The target is Activator of Hsp90 ATPase homologue 1/2-like C-terminal domain-containing protein, from Gammaproteobacteria.

Target sequence: MENIHHHIVIESTPEKLFQAITSSEGLSSWWTKAEATQEIGENLSFFFGPQCDHKMEMELISLEANRKVVWQCVEGPWAEMGHFSFVIKEADRGAALSFTHEGWPEMGAFFGHCNCKWGLFLGLSLKSYLETGKGVPHPNEQNI

Starting minibinder sequence: NNAAYFLRYFNNHGNKIIAAEFLRFMAGGDPEKFEALLEAFKELAKTYGEEDREAADRLIRAAEKTLEEMRRR

Backbone model:
């Protein structure tokens, strides 16, 4: 079992980072169009494509204010896999985010592509959204 | 459907290696499911413009090779 893992330091507060990964407005600003929920066991919806015609769903497994968010994909290519985990800590000049996606059977080309996409969205889009107010969500992200 | 969206996405970027592995991943290693997904993509690709169709042909050939390898096991 292999994990995707990213560690990002962002010059913003844990509170703002938490809102960016838990609200519809936040997620839509750095990743893709989203309809979020704050209720454990309910699904977040994420929409892809230029007409927002392709949908993925994540069940909200855990929510700890300003500290941790956990999703399980329930509709999408990752539905047979482990959790997505966002852990937030204070850092000297802002907040640190540790991201993990568990349950990859191997580190093949699709793993590598997804790993790179998460690095792009977390390390560039989310960081820019929180530090400057502007991210680069799908469909405008850089091609890889 | 998820498979069609991602295959078109990889096709638009000329990424046949990732597309073939994605198909194997979506099929859960089942060659009959892999073939069904690939046939659906072949039908969709008939609507593509020239450059995207040439990329789709390369993607299809790579996927068929992967399918052959799956069936030898």
């Amino acid at each position: 079992m292999e994990n995707i893992h990213h560690h990002i330091v962002i010059e913003s507060t844990p509170e703002k980072l938490f809102q960016a990964i838990t609200s519809s407005e936040g997620l839509s600003s750095w990743w893709t169009k989203a309809e979020a929920t704050q209720e454990i066991g309910e699904n977040l919806s994420f929409f892809f494509g230029p007409q927002c015609d392709h949908k993925m769903e994540m069940e909200l497994i855990s929510l700890e204010a300003n500290r941790k968010v956990v999703w399980q994909c329930v509709e999408g290519p990752w539905a047979e896999m482990g959790h997505f985990s966002f852990v937030i800590k204070e850092a000297d000049r802002g907040a640190a985010l540790s991201f993990t996606h568990e349950g990859w059977p191997e580190m093949g080309a699709f793993f590598g592509h997804c790993n790179c996409k998460w690095g792009l969205f977390l390390g560039l889009s989310l960081k820019s959204y929180l530090e400057t107010g502007k991210g680069v969500p799908h469909p405008n992200e850089q091609n890889i | 459907n998820n498979a069609a969206y991602f295959l078109r996405y990889f096709n638009n970027h000329g990424n046949k290696i990732i597309a073939a592995e994605f198909l194997r991943f979506m099929a859960g290693g089942d060659p009959e499911k892999f073939e069904a997904l690939l046939e659906a993509f072949k039908e969709l690709a008939k609507t593509y413009g020239e450059e995207d169709r040439e990329a789709a042909d390369r993607l299809i050939r790579a996927a068929e090779k992967t399918l052959e390898e799956m069936r030898r096991r």

All structures and binding effects described here are computed predictions and have yet to be confirmed by experiment.

## Step 1: Y5F and E21F

With Y5F in helix 1 and E21F in helix 2, predicted affinity is lower than for the starting design, which remains the current lead. Binder Y5 originally rests against target F48 and H54 and hydrogen-bonds to H138, while binder E21 touches target A109. Phenylalanine removes the tyrosine hydroxyl and replaces an acid with a bulky ring. The variant cannot be placed reliably on the target, and either change could be responsible.

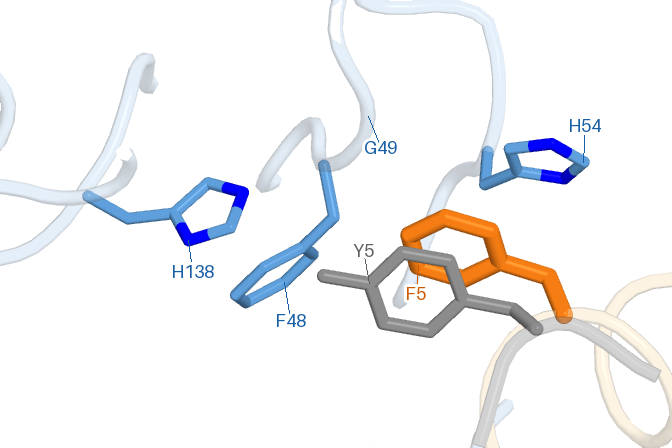
Y5F is shown with the old side chain in gray, the new one in orange, and target F48, G49, H54 and H138 in blue. Only one of the repeated predictions is pictured each time, with dashes for its possible hydrogen bonds; the discussion ignores those that don't recur across predictions.

## Step 2: F6T and R24D

The pair F6T and R24D is predicted to be deleterious and is dropped. In the current lead, F6 lies against target P77, and R24 forms a salt bridge with target E106. No dependable complex emerges for the variant, but threonine offers less nonpolar surface, and aspartate would be expected to repel the glutamate that arginine attracts.

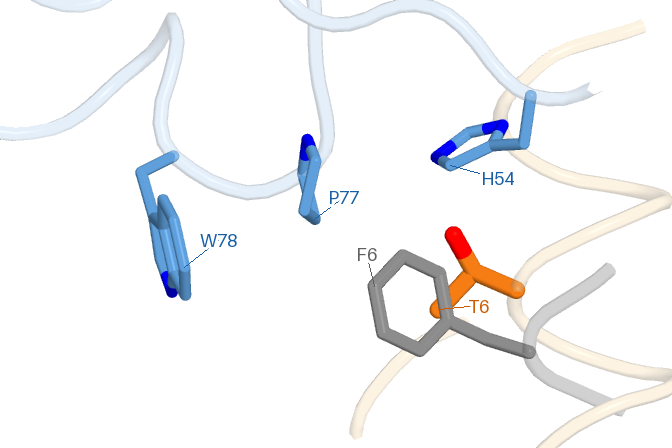
F6T is shown beside target H54, P77 and W78.

## Step 3: F6L and F25P

Combining F6L with F25P is expected to hurt, so the current lead stands. Binder F25 sits among target M81, W104, P105 and F110. Proline would cover less of this hydrophobic patch and may distort helix 2, while leucine at position 6 removes the ring facing target P77. These are inferences, since the variant's binding mode is uncertain.

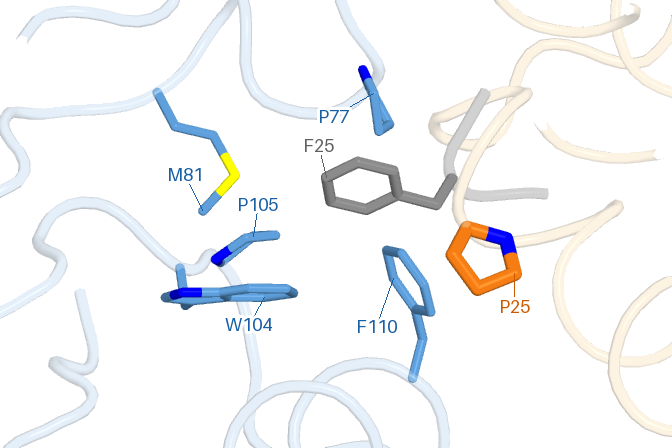
F25P is shown with the variant laid onto the earlier design's pose, near target M81, W104, P105 and F110.

## Step 4: Y9W and F25L

When Y9W and F25L are introduced together, predicted affinity falls, and the pair is discarded. Tryptophan lacks the hydroxyl of binder Y9, a residue that hydrogen-bonds to target K117, and leucine offers a smaller side chain to the patch around target F110. The new contacts cannot be established, and this step does not separate the two effects.

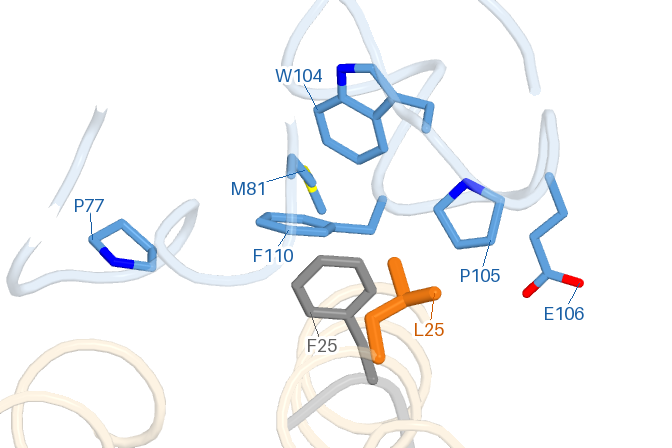
F25L is shown among target P77, M81, W104, P105, E106 and F110.

## Step 5: R8F

The helix 1 substitution R8F is predicted to be roughly neutral and is not adopted. Neither side chain makes a persistent contact with the target, which fits the outcome. Elsewhere, binder N2 trades its hydrogen bond to target H54 for one to the K55 backbone, and some packing shifts without an evident net gain.

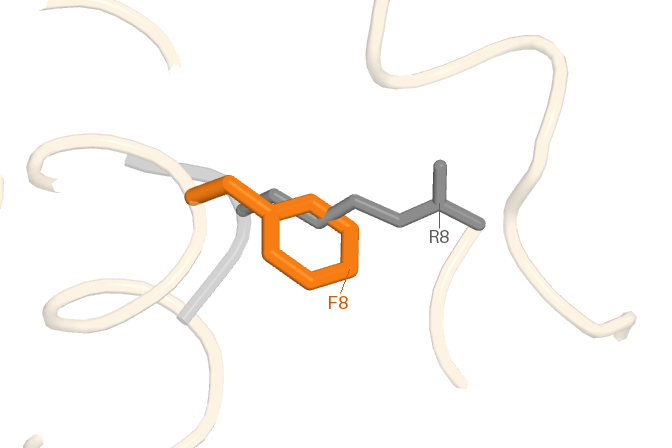
R8F is shown with no target residue close enough to be drawn.

## Step 6: Y9Q and I17F

Y9Q together with I17F lowers predicted affinity, leaving the current lead unchanged. Glutamine can form hydrogen bonds but may not reach target K117 as tyrosine does. Binder I17 only grazes target A109, so there is little evidence of a site for a ring there. The variant has no well-defined bound position against which to check either idea.

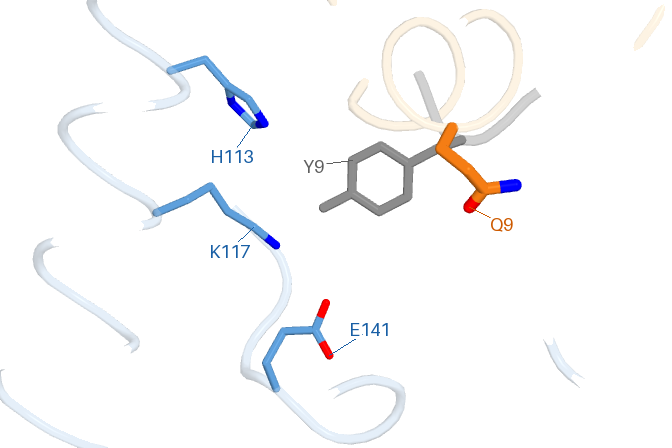
Y9Q is shown near target H113, K117 and E141.

## Step 7: Y5D and E21L

The substitutions Y5D and E21L are predicted to be deleterious as a pair, and neither is kept. Aspartate puts a short, charged group where a ring meets target F48 and H54, a plausible cost, although the resulting complex is uncertain. Leucine removes the like charge near target E106, but any benefit from that is outweighed.

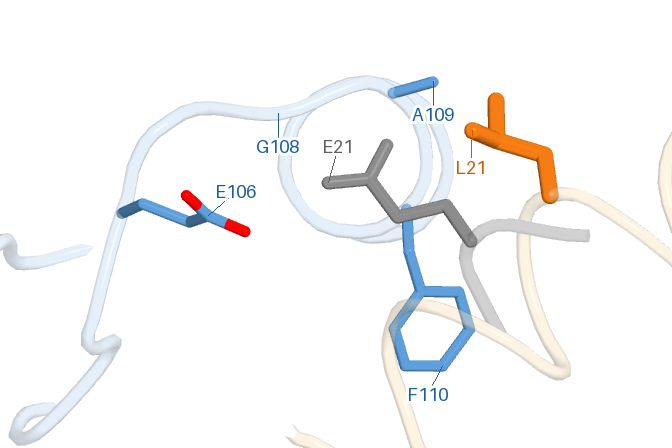
E21L is shown with the variant superimposed on the earlier design's pose, beside target E106, G108, A109 and F110.

## Step 8: I18V and F25L

With I18V and F25L, both in helix 2, predicted affinity rises, and this variant becomes the current lead. Binder V18 keeps the isoleucine's contacts with target F110 and H113 and adds A109. Binder L25 retains target P105 and F110 but does not reach M81 or W104 in this model. On helix 1, Y5 gains a hydrogen bond to the backbone of target G49, and F6 meets target F48, while other contacts lapse, including binder M26 with target P77.

Smaller hydrophobic side chains may let the helices settle more favorably. F25L also appears in the unfavorable pair of step 4, so its partner substitution matters, and its own contribution is unresolved.

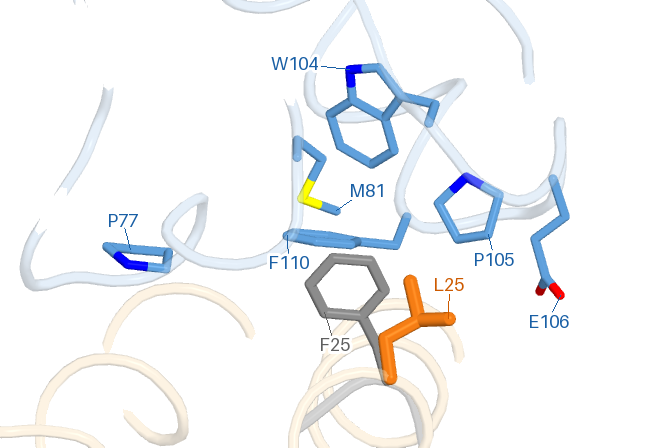
F25L is shown with target M81, W104, P105, E106 and F110.

## Step 9: F6Y and V18L

After F6Y and V18L, predicted affinity is much lower, and the pair is rejected. In the current lead, F6 contacts target F48 and P77, and V18 fits against target A109, F110 and H113. An added hydroxyl in nonpolar surroundings or a longer side chain at position 18 could spoil that fit, but no trustworthy structure is available to tell.

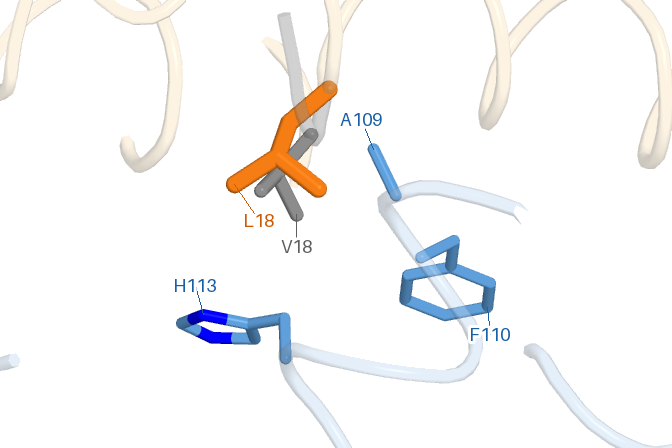
V18L is shown against target A109, F110 and H113.

## Step 10: F6Y and F22V

Pairing F6Y with F22V is expected to hurt greatly, so the current lead is retained. Binder F22 spans target P77 and F110, which valine is probably too short to do. The binder's placement is again unclear. The recurrence of F6Y casts suspicion on its hydroxyl, although neither step isolates it.

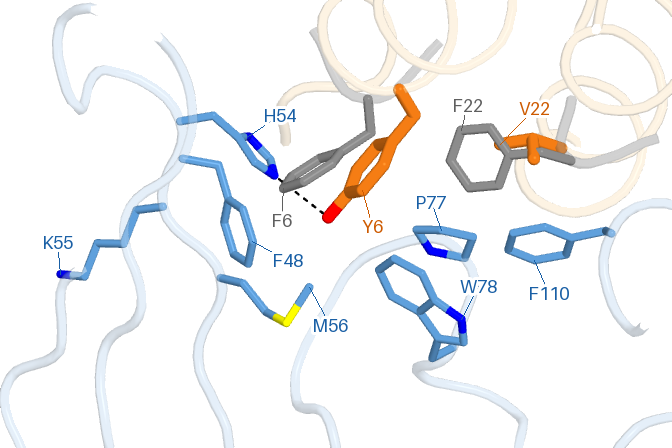
F6Y and F22V are shown with target residues including F48, M56, P77 and F110.

## Step 11: E21D

The single substitution E21D is predicted to be beneficial and joins the current lead. Glutamate at this point touches target F110. Aspartate lies against both A109 and F110 and hydrogen-bonds to their backbone. Being one methylene shorter, it seems to position its carboxylate well at the start of a target helix, where backbone amides are typically free to donate. The like charge of target E106 remains close, so the new bonds are a likelier explanation than relief of repulsion.

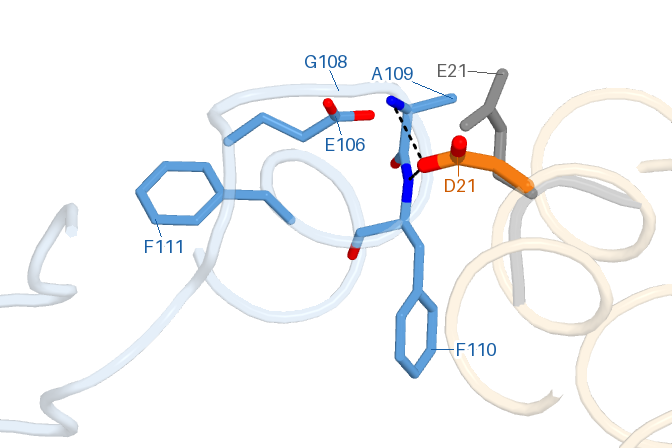
E21D is shown beside target E106, G108, A109, F110 and F111.

## Step 12: N1S and Y5W

With N1S and Y5W, predicted affinity is higher, and both are carried forward. Binder residue 1 only brushes target H54, before and after. Binder W5 keeps the tyrosine's packing against target F48 and H54 but gives up the contact and backbone hydrogen bond with G49. Meanwhile, binder F6 shifts from target F48 to M56, and binder D21 reaches target G108. The broader indole ring may compensate for the lost bond, though the gain can be assigned only to the pair.

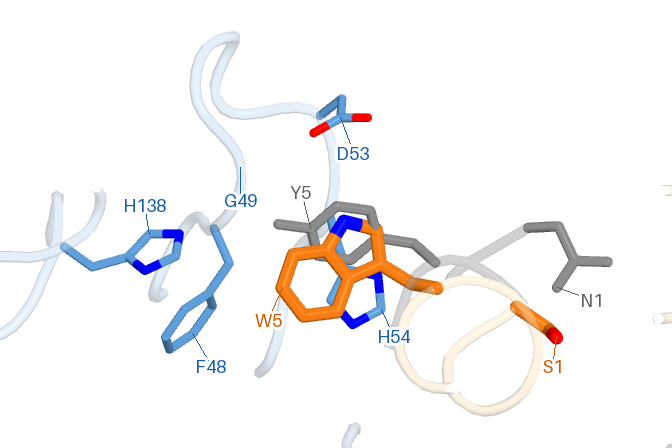
Y5W and N1S are shown with target F48, G49, D53, H54 and H138.

## Step 13: H13Y

On substituting H13Y in helix 1, predicted affinity falls sharply, so histidine stays. Binder H13 both touches and hydrogen-bonds to target N143, whereas tyrosine preserves the contact without the bond. Its hydroxyl lies farther out than the imidazole nitrogens, which suggests that this site depends on polar geometry as well as a ring.

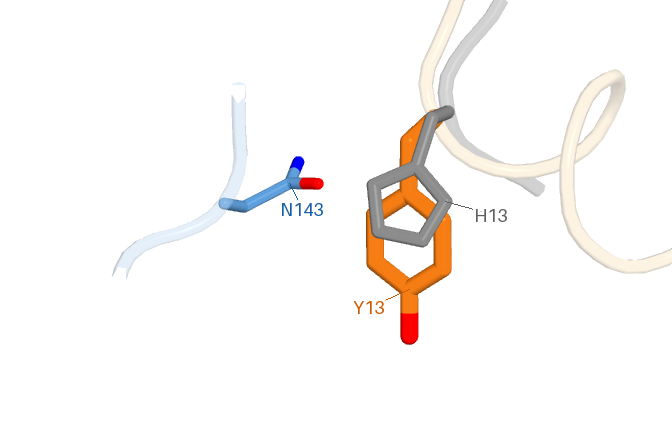
H13Y is shown next to target N143.

## Step 14: N2L and R8F

N2L combined with R8F is predicted to be strongly deleterious and is set aside. Binder N2 hydrogen-bonds to target H54 and lies against H54 and G76. Leucine contacts target F48, H54, M56 and P77, but its side chain cannot hydrogen-bond. Position 8 still has no lasting target contact. The added nonpolar packing may be a poor exchange for the polar interaction, but R8F could share the blame.

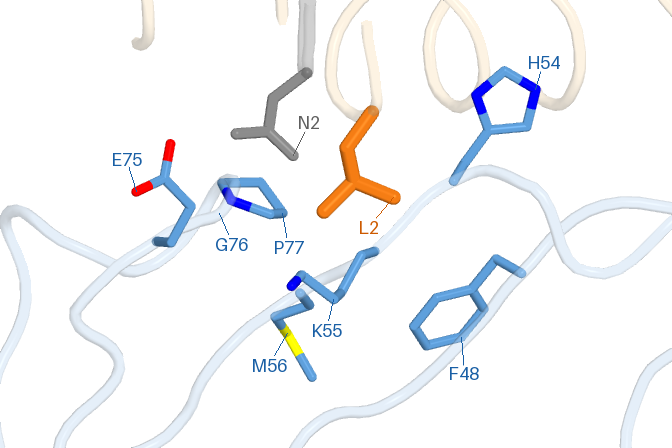
N2L is shown among target residues including F48, H54, M56, G76 and P77.

## Step 15: R8F

Applied alone to the current lead, R8F is expected to hurt, and arginine is kept. Neither residue engages the target steadily, so direct contacts do not explain the result. Elsewhere, binder F6 loses target M56 and binder L25 loses target P105, while other contacts form. Set against step 5, this shows that the effect depends on the surrounding design. The loss is milder than in step 14, suggesting that N2L carries its own cost.

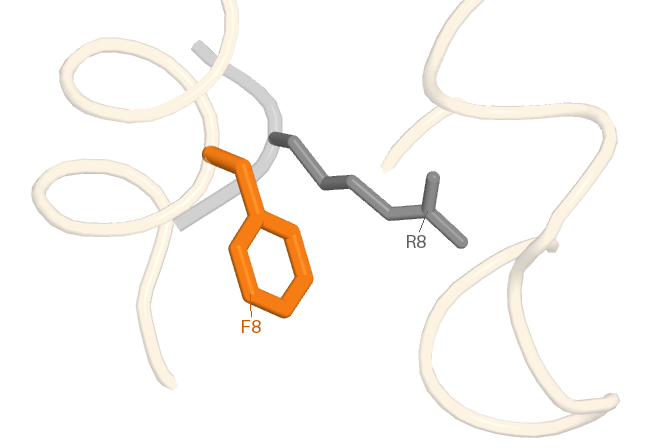
R8F is shown without target residues, as none lies near enough.

## Step 16: F6S

F6S makes predicted affinity far lower and is not retained. Binder F6 rests on target M56 and P77, whereas serine scarcely reaches P77 and no longer meets M56. This isolated substitution supports a need for a large nonpolar side chain here. Together with the unfavorable pairs containing threonine, leucine or tyrosine, it is consistent with a preference for an unmodified phenyl ring.

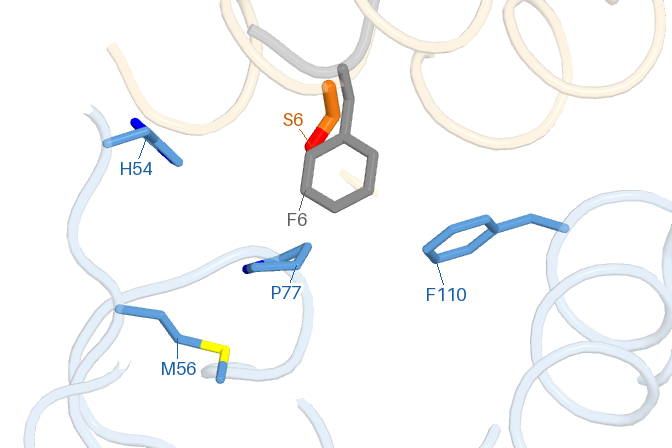
F6S is shown with target H54, M56, P77 and F110.

## Step 17: R8F and G29H

When R8F accompanies the loop substitution G29H, predicted affinity falls steeply, and the current lead is unchanged. Binder F8 now touches target H54, but binder H13 loses both its hydrogen bond and its packing with target N143, and binder F6 loses target M56. These losses echo steps 13 and 16 and may explain the decline. Position 29 has no consistent target contact in either form, although replacing glycine could strain the loop.

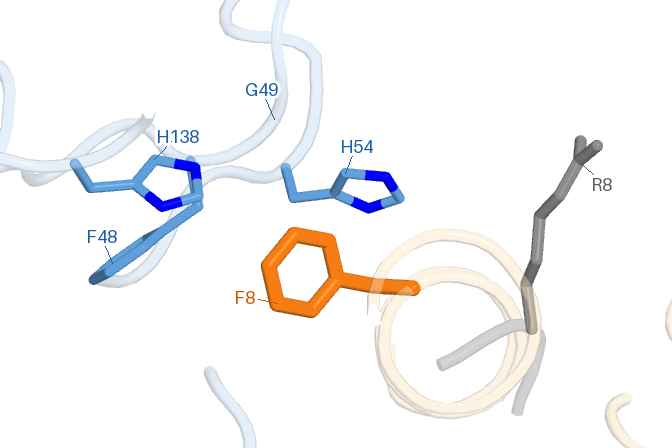
R8F is shown with the old binder laid onto the new pose, near target F48, G49, H54 and H138.

## The final design

The best design is the lead from step 12, carrying N1S, Y5W, I18V, E21D and F25L. Its predicted affinity is much higher than that of the starting design, and its interface is modelled with confidence.

Final minibinder sequence: SNAAWFLRYFNNHGNKIVAADFLRLMAGGDPEKFEALLEAFKELAKTYGEEDREAADRLIRAAEKTLEEMRRR

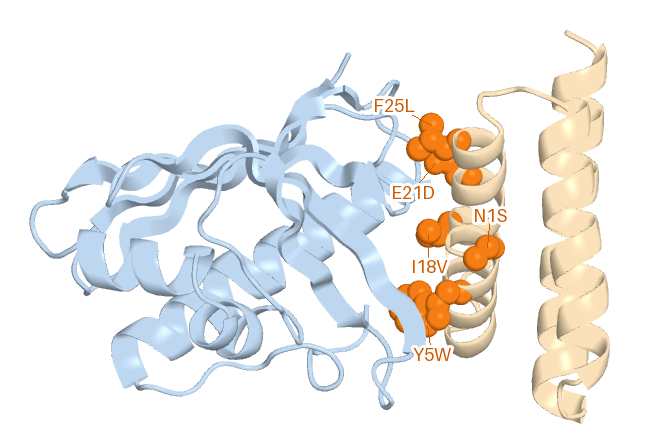
The whole final complex is shown with the target in pale blue, the binder in pale orange, and side chains that differ from the start as orange spheres.

## What the target wants from a binder

On helix 1, the predictions favor aromatic packing: binder W5 against target F48 and H54, F6 against target M56 and P77, and F10 against target F110 and H113. Around these rings they favor well-placed hydrogen bonds, from binder N2, Y9 and H13 to target H54, K117 and N143, respectively.

On helix 2, they favor the aliphatic pair V18 and L25. In the final model, valine meets target A109, F110 and H113, and leucine meets target M81, W104, P105 and F110. A short acid at binder position 21 suits the backbone of target A109 and F110. Binder F22 and M26 add packing against target F110 and P77, respectively, and binder R24 pairs with target E106. The evidence is clearest for binder F6, H13 and D21, each supported by a single substitution, whereas F10 and M26 are never varied.

The predictions argue against a small polar residue at binder position 6, tyrosine at 13 and, in the improved design, phenylalanine at 8. Paired substitutions also caution against a hydroxyl on the ring at 6, leucine at 2, an acid at 5 or 24, proline at 25, and replacing Y9 or shrinking F22. Overall, they favor fitted hydrophobic packing with the key polar partners intact over added hydrophobic bulk alone.